Side-chain swaps in a minibinder against bacterial chorismate mutase

The starting design is a helical minibinder of 92 residues that sits against a bacterial chorismate mutase mainly through its first and third helices.

Target sequence: MVEDKLPQTLDEVREAIDGLDKELIELLARRQKLVRQAGRLKPKNDVQAVSAPERVAQVIASRRAYAEKVGLSPEVAEAVWRSMIDAFIKLEMETNRTDGA

Starting design: GPLTPEERRNTRELVEVITRWYESFRRRYENGEGTTAEILAAALEDAGVSESSYRYYKAMFESIMDKARGDPDVVLQKVQELIDELERELAQ

The two are predicted to dock like this:
């Protein structure tokens, strides 16, 4: 393990987390563009397609499994992806209502 | 542009659910049956939304609540405007 690479003070830990959060925001901005495109590609007002319950269940299971492989708590992964998916469904719904195929 | 047959069916179903939600929300609000957030959630149950569509409708009404800044009279106004807009699209 590379424990010697971890920051040694609380201030350094917080600074490192702040840096990671910037990368996460950039990735979320890219995800947002894809979610809006999904809304445009689905028929207008297609409640079932936007809600996507089977896809959501598959994504949660997949992200939990990958979390285990890379040493992230599966419970953390699930909580984050559920919240993120709920937030992005709002954006997809708005796009689908105005710009749907 | 005009709605396709599939989009017309989707839009009609959407209007039906939103109308059931509206009537439940209005009734509960007029009866003082809780906070605006509690009444919103109860109206979702009353509207009979399926498990498969739940995330869509929850997202819709929560977004309207946020835009209304939690004011139930504004929520009702915005939902009525949405119903009117969708009905106009169906009439075309």
């Amino acid at each position: 393990m590379v424990e010697d690479k971890l920051p040694q003070t609380l201030d350094e830990v917080r600074e490192a987390i702040d840096g990671l959060d910037k990368e996460l925001i950039e990735l979320l901005a890219r995800r947002q563009k894809l979610v809006r495109q999904a809304g445009r590609l689905k028929p207008k007002n297609d409640v079932q397609a936007v809600s996507a319950p089977e896809r959501v269940a598959q994504v949660i299971a997949s992200r939990r499994a990958y979390a285990e492989k890379v040493g992230l708590s599966p419970e953390v992964a699930e909580a984050v992806w559920r919240s993120m998916i709920d937030a992005f469904i709002k954006l997809e719904m708005e796009t689908n209502r105005t710009d749907g195929a | 542009g005009p709605l396709t047959p599939e989009e017309r069916r989707n839009t009609r179903e959407l209007v039906e659910v939103i109308t059931r939600w509206y009537e439940s929300f209005r009734r509960r609000y007029e009866n003082g049956e809780g906070t605006t957030a509690e009444i919103l959630a109860a109206a979702l149950e009353d509207a009979g939304v399926s498990e498969s569509s739940y995330r869509y409708y929850k997202a819709m009404f929560e977004s309207i609540m946020d835009k209304a800044r939690g004011d139930p009279d504004v929520v009702l106004q915005k939902v009525q405007e949405l119903i009117d807009e969708l009905e106009r699209e169906l009439a075309q």

On binder helix 1, E6, E7, N10, T11 and L14 follow the target loop from P43 to D46. On helix 3, S52, R55, Y56, Y57, A59 and M60 meet two helical stretches of the target, one bearing V47, Q48, V50 and S51, the other D86, I89, K90 and M93. Binder E89, on helix 4, forms a salt bridge with target K44.

All structures and outcomes here are computed predictions, untested by experiment. Each design makes one or more swaps in the best binder so far, called the parent.

Problem: Y56 on helix 3 lies against target V47, V50 and M93. What does Y56F do?

Solution: Predicted affinity falls sharply, and the binder has no reliable placement. Only the hydroxyl is removed, so it probably matters, although the contacts do not show how.

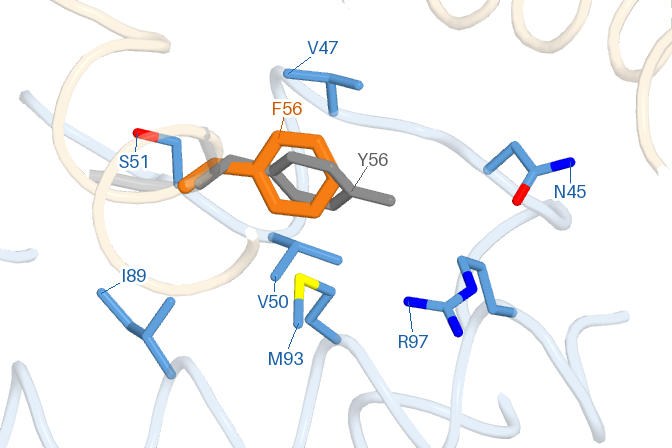
Y56F laid onto the parent's pose, with the old side chain gray, the new one orange and target residues, including V47, V50 and M93, blue. Only one of the repeated predictions is pictured each time, with dashes for its possible hydrogen bonds; only those that persist from model to model count as bonds in the text.

Problem: A59 on helix 3 touches target K90. How does A59L fare?

Solution: Predicted binding is greatly improved, and this design becomes the parent. Leucine reaches target D86 and I89 as well as K90, while binder R55 leaves I89. It likely covers nonpolar surface that alanine is too short to reach.

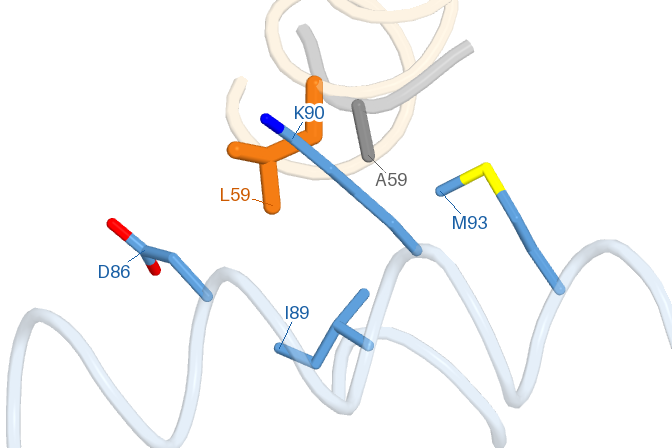
A59L beside target D86, I89, K90 and M93.

Problem: S52 on helix 3 hydrogen-bonds to target Q48 and, through backbone, to S51. What follows from S52E?

Solution: Predicted affinity rises, and the swap is kept. Glutamate rests against Q48 without either hydrogen bond. Elsewhere, binder Y56 gains contact with target S51, and binder E85 forms a salt bridge with target R97, so the benefit may come from a resettling of the interface.

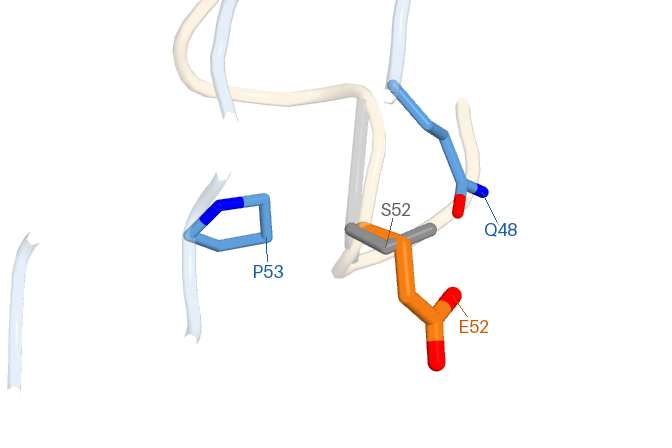
S52E with target Q48 and P53.

Problem: E85 on helix 4 now pairs with target R97. What happens with E85W?

Solution: The design is a much poorer predicted binder, with no dependable pose. A bulky, neutral ring cannot replace the charge pair, which may explain the loss.

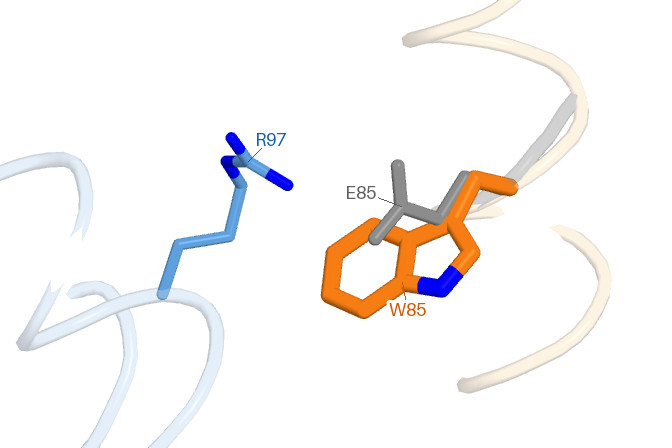
E85W laid onto the parent's pose near target R97.

Problem: On helix 3, S53 grazes target V47 and S63 touches K90, while helix 4's E85 pairs with target R97. What about S53V+S63Q+E85W?

Solution: Predicted binding is strongly reduced, and the placement is uncertain. E85W alone does similar harm, so the other two swaps cannot be judged.

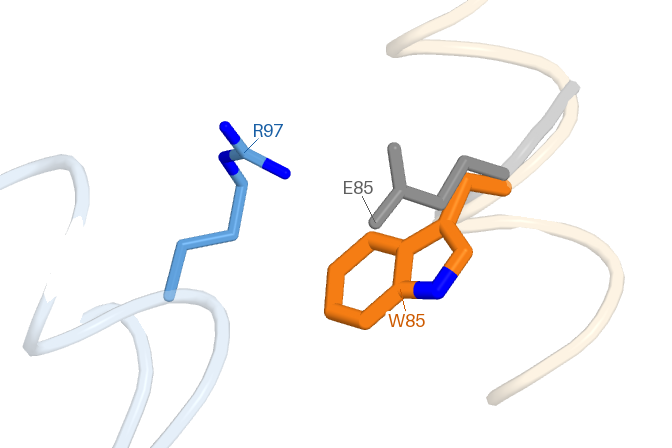
E85W from the triple swap, laid onto the parent's pose by target R97.

Problem: Binder loop residue L3 brushes target K44, binder S63 touches K90, and binder E89 now only skims K44, N45 and R97. How does L3E+S63N+E89K compare?

Solution: Predicted affinity drops steeply, and no trustworthy pose emerges. A lysine near target K44 and R97 could be repelled, but this design does not separate the swaps.

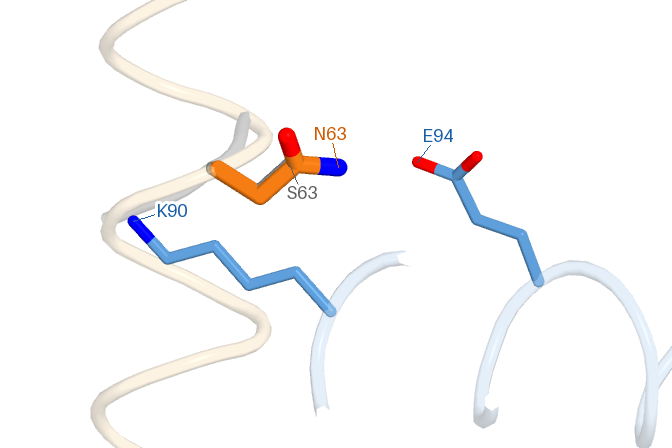
S63N laid onto the parent's pose near target K90 and E94.

Problem: E6 on helix 1 touches target P43 near the like-charged D46. On helix 3, E62 grazes target K90 and D66 forms a salt bridge with it. What does E6Y+E62V+D66N do?

Solution: It is predicted to destabilize the complex severely, leaving the pose unresolved. Removing acids near K90 may contribute, as may the change beside the target loop.

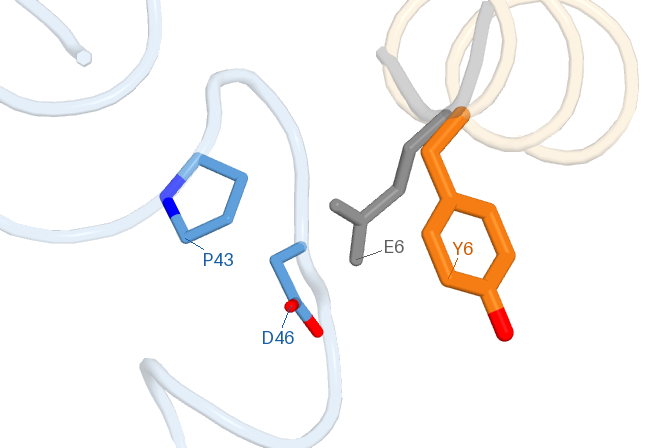
E6Y from the triple swap, laid onto the parent's pose by target P43 and D46.

Problem: L14 on helix 1 leans on target N45. What is the effect of L14G?

Solution: Predicted binding is greatly reduced. Glycine keeps no lasting target contact, and a new backbone hydrogen bond between binder E52 and target Q48 does not compensate. Lost packing and a less stable helix are both plausible causes.

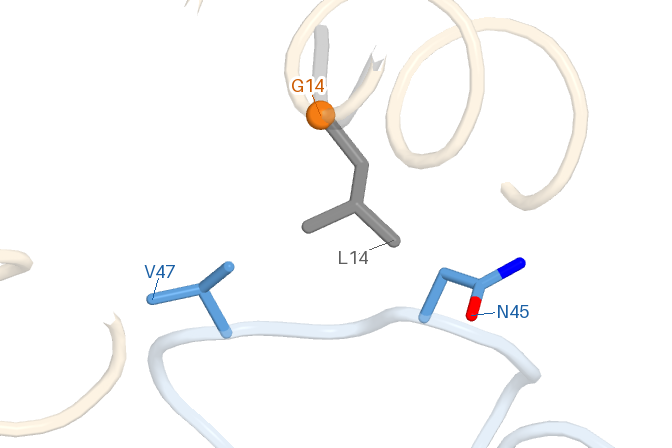
L14G with target N45 and V47.

Problem: R55 on helix 3 forms a salt bridge with target D86. How does R55Y fare?

Solution: Predicted binding is essentially unchanged, so the parent stays. Tyrosine hydrogen-bonds to D86 and also lies against target S51, P53, V56 and I89, while binder E62 gains a salt bridge with K90. These gains may roughly offset the lost charge pair.

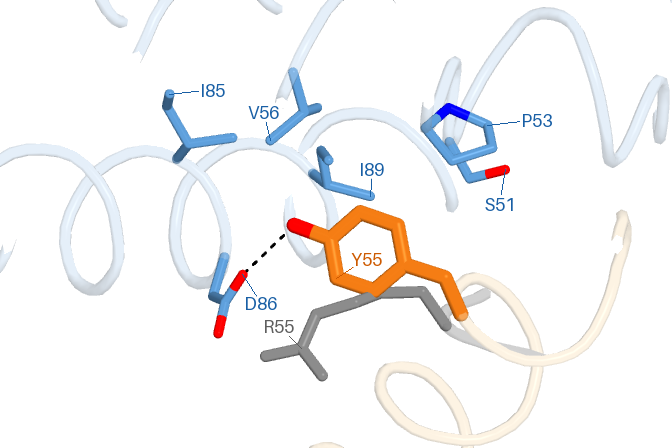
R55Y among target S51, P53, V56, D86 and I89.

Problem: In the parent, E62 makes only glancing contact with target K90. What comes of E62L?

Solution: Predicted affinity falls. Leucine finds no steady partner, binder D66 loses its salt bridge to K90, and binder Y56 leaves target S51. The glutamate may help through its charge even without close contact.

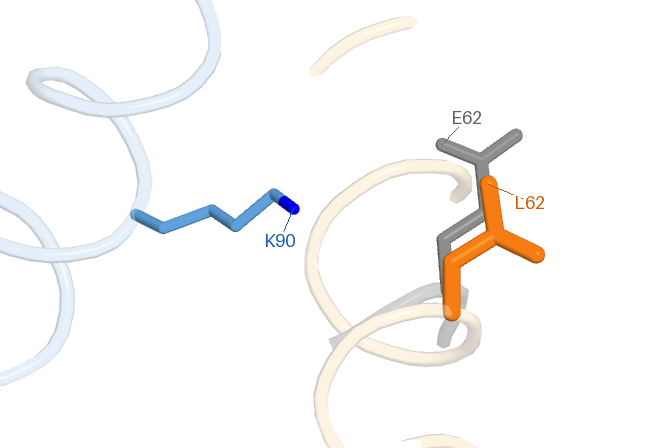
E62L near target K90.

Problem: M60 on helix 3 rests on target M93. What does M60I do?

Solution: The result is a far poorer predicted binder. Isoleucine hardly reaches M93, binder Y56 loses target V50, and binder D66 loses its bridge to K90. A side chain that branches next to the backbone probably fits this spot badly.

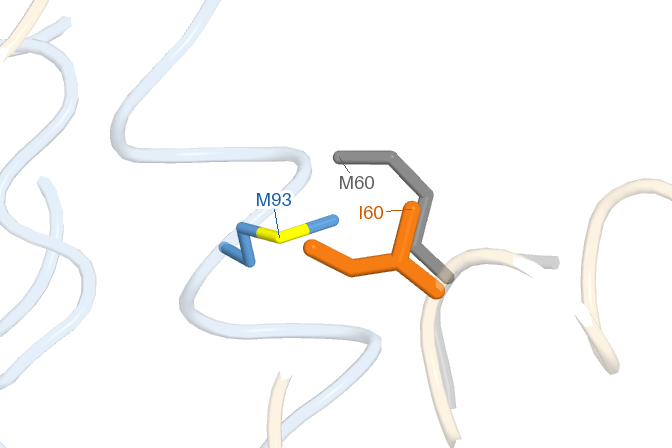
M60I beside target M93.

Problem: N10 on helix 1 hydrogen-bonds to the backbone of target K44 and touches N45. What happens with N10S?

Solution: Predicted binding is reduced. Serine still touches N45 but seems too short for the hydrogen bond, which disappears along with the contact between binder E6 and target P43.

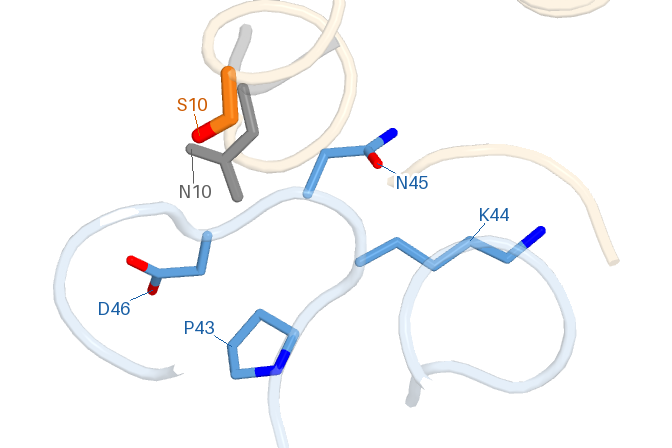
N10S with target P43, K44, N45 and D46.

Problem: Binder E6 sits against target P43, close to D46. How does E6Y fare alone?

Solution: Predicted affinity falls a long way, and the binder cannot be placed reliably. Removing a like-charge pairing might be expected to help, so the contacts do not explain this. The swap could account for the loss in the earlier design containing it.

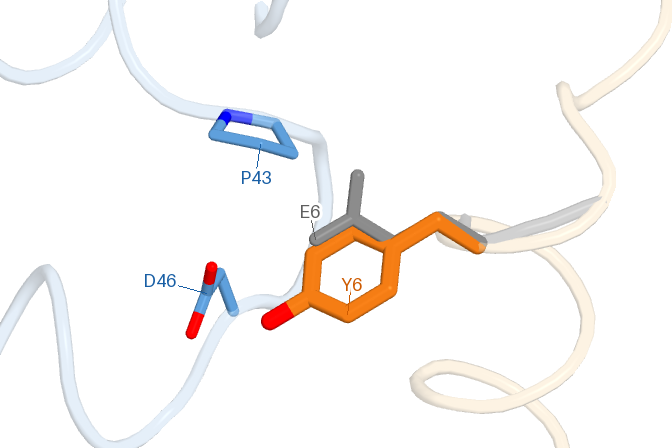
E6Y laid onto the parent's pose near target P43 and D46.

Problem: R26 on helix 1 and A41 on helix 2 have no persistent target contact, while binder R55 pairs with target D86. What about R26E+A41L+R55E?

Solution: Predicted binding is heavily reduced, with no settled pose. Target D86 may repel the new E55, though the other swaps could also disturb the binder's fold.

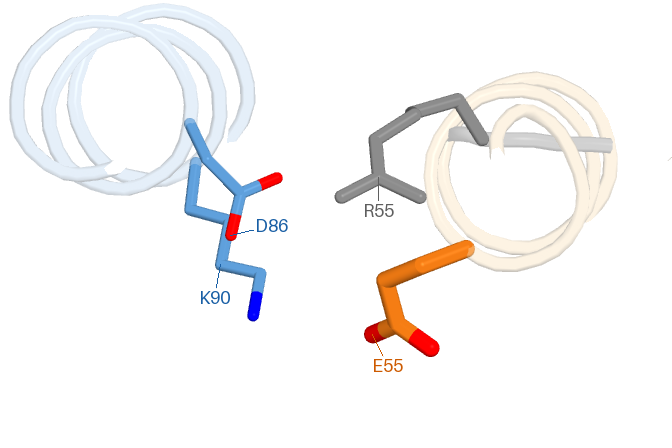
R55E with target D86 and K90.

Problem: Binder E52 touches target Q48, binder L59 covers D86, I89 and K90, and L82 on helix 4 lies against target R97. What does E52T+L59Y+L82M do?

Solution: It is predicted to destabilize the complex greatly. T52 regains the hydrogen bonds to target Q48 and S51 and touches P53, Y59 adds a hydrogen bond to D86, and M82 only brushes R97. Binder R55, Y56 and S63 lose their links to target D86, S51 and K90, respectively. Crowding by tyrosine is possible, but no swap is isolated.

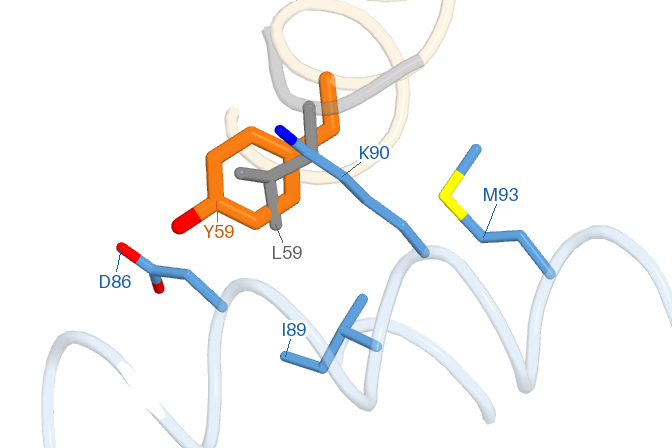
L59Y beside target D86, I89, K90 and M93.

Problem: L3, in the binder's opening loop, lightly touches target K44. What is the effect of L3E alone?

Solution: Predicted affinity falls sharply. Glutamate holds no target contact and the binder shifts, separating its Y56 from target S51 and its E85 from R97. So light an original contact does not readily explain so large a loss.

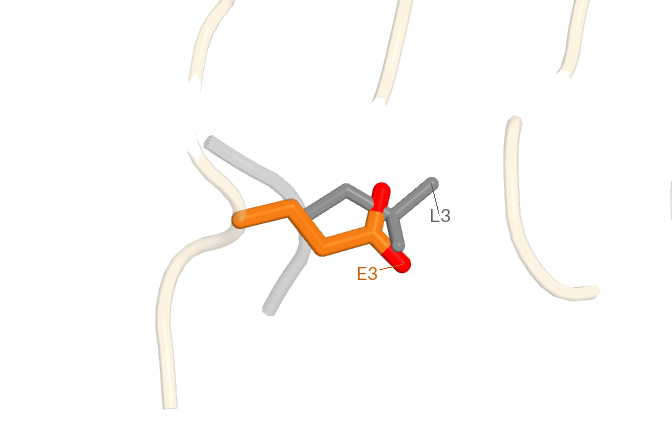
L3E, with the parent laid onto the new pose and no target residue close enough to draw.

Problem: Binder L59 nestles against target D86, I89 and K90. How does L59F compare?

Solution: This design is a much poorer predicted binder. Phenylalanine keeps those contacts and adds target M93, and binder E52 gains a backbone hydrogen bond to S51. However, binder Y56, M60 and S63 come away from target S51, M93 and K90, respectively. The ring probably makes room at its neighbors' expense.

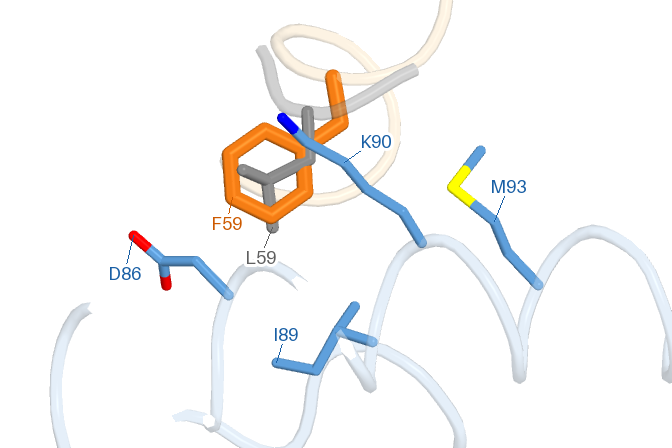
L59F with target D86, I89, K90 and M93.

Problem: Along helix 3, R55 pairs with target D86, M60 touches target M93, and S63 touches target K90. What follows from R55Y+M60L+S63D?

Solution: Predicted binding is improved, and the design becomes the parent. Y55 hydrogen-bonds to D86 and lies against target S51, P53, V56 and I89. L60 keeps the M93 contact, D63 rests against K90, and binder L59 now reaches M93 too. R55Y alone makes little difference, which suggests a part for leucine's shape or aspartate's charge, but neither is tested separately.

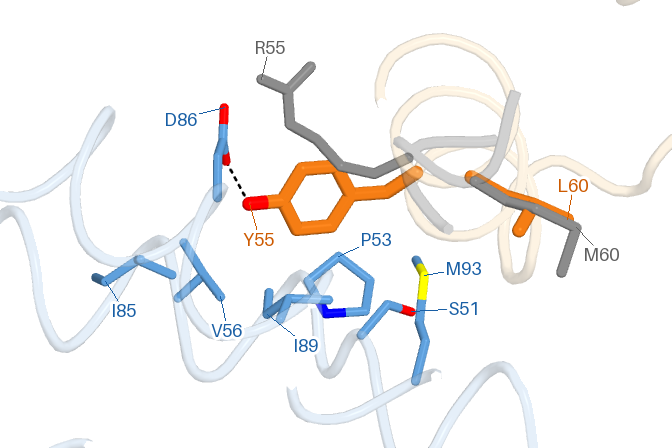
R55Y and M60L among target S51, P53, V56, D86, I89 and M93.

This last design is the best overall. It carries S52E+R55Y+A59L+M60L+S63D, has a confidently modelled interface, and is a far better predicted binder than the start.

Final design: GPLTPEERRNTRELVEVITRWYESFRRRYENGEGTTAEILAAALEDAGVSEESYYYYKLLFEDIMDKARGDPDVVLQKVQELIDELERELAQ

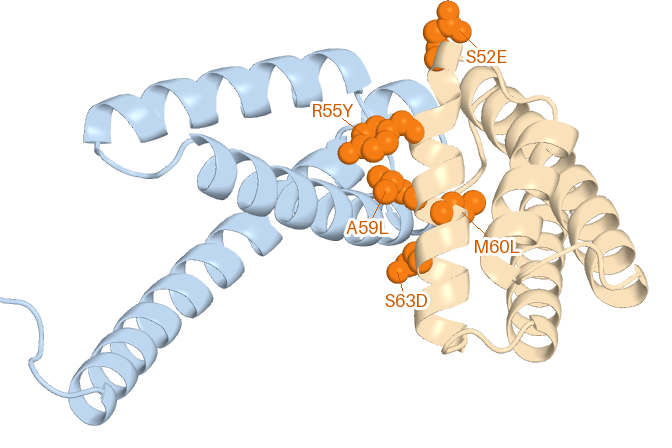
The whole final complex, with the target pale blue, the binder pale orange and side chains that differ from the start as orange spheres.

The predictions favor a closely fitted helix 3. Leucine at binder position 59 gives the clearest gain, covering target D86, I89 and K90, where alanine seems too small and an aromatic ring too large. Position 56 needs tyrosine over phenylalanine against target V47, V50 and M93. Position 60 accepts methionine, or leucine in the final combination, but not isoleucine. Position 55 can engage target D86 with arginine or tyrosine, and position 52 does better with glutamate than serine.

Around this core, the predictions favor acidic binder residues at 62, 66 and possibly 63 near target K90, and at 85 facing target R97. Along the target loop, they favor keeping binder N10 for its hydrogen bond, L14 for its packing, and L3 and E6 for less evident reasons. They disfavor shortening the side chains at 10 and 14, replacing the acids with nonpolar or aromatic groups, and adding bulk that gains contacts at one position while displacing those of its neighbors.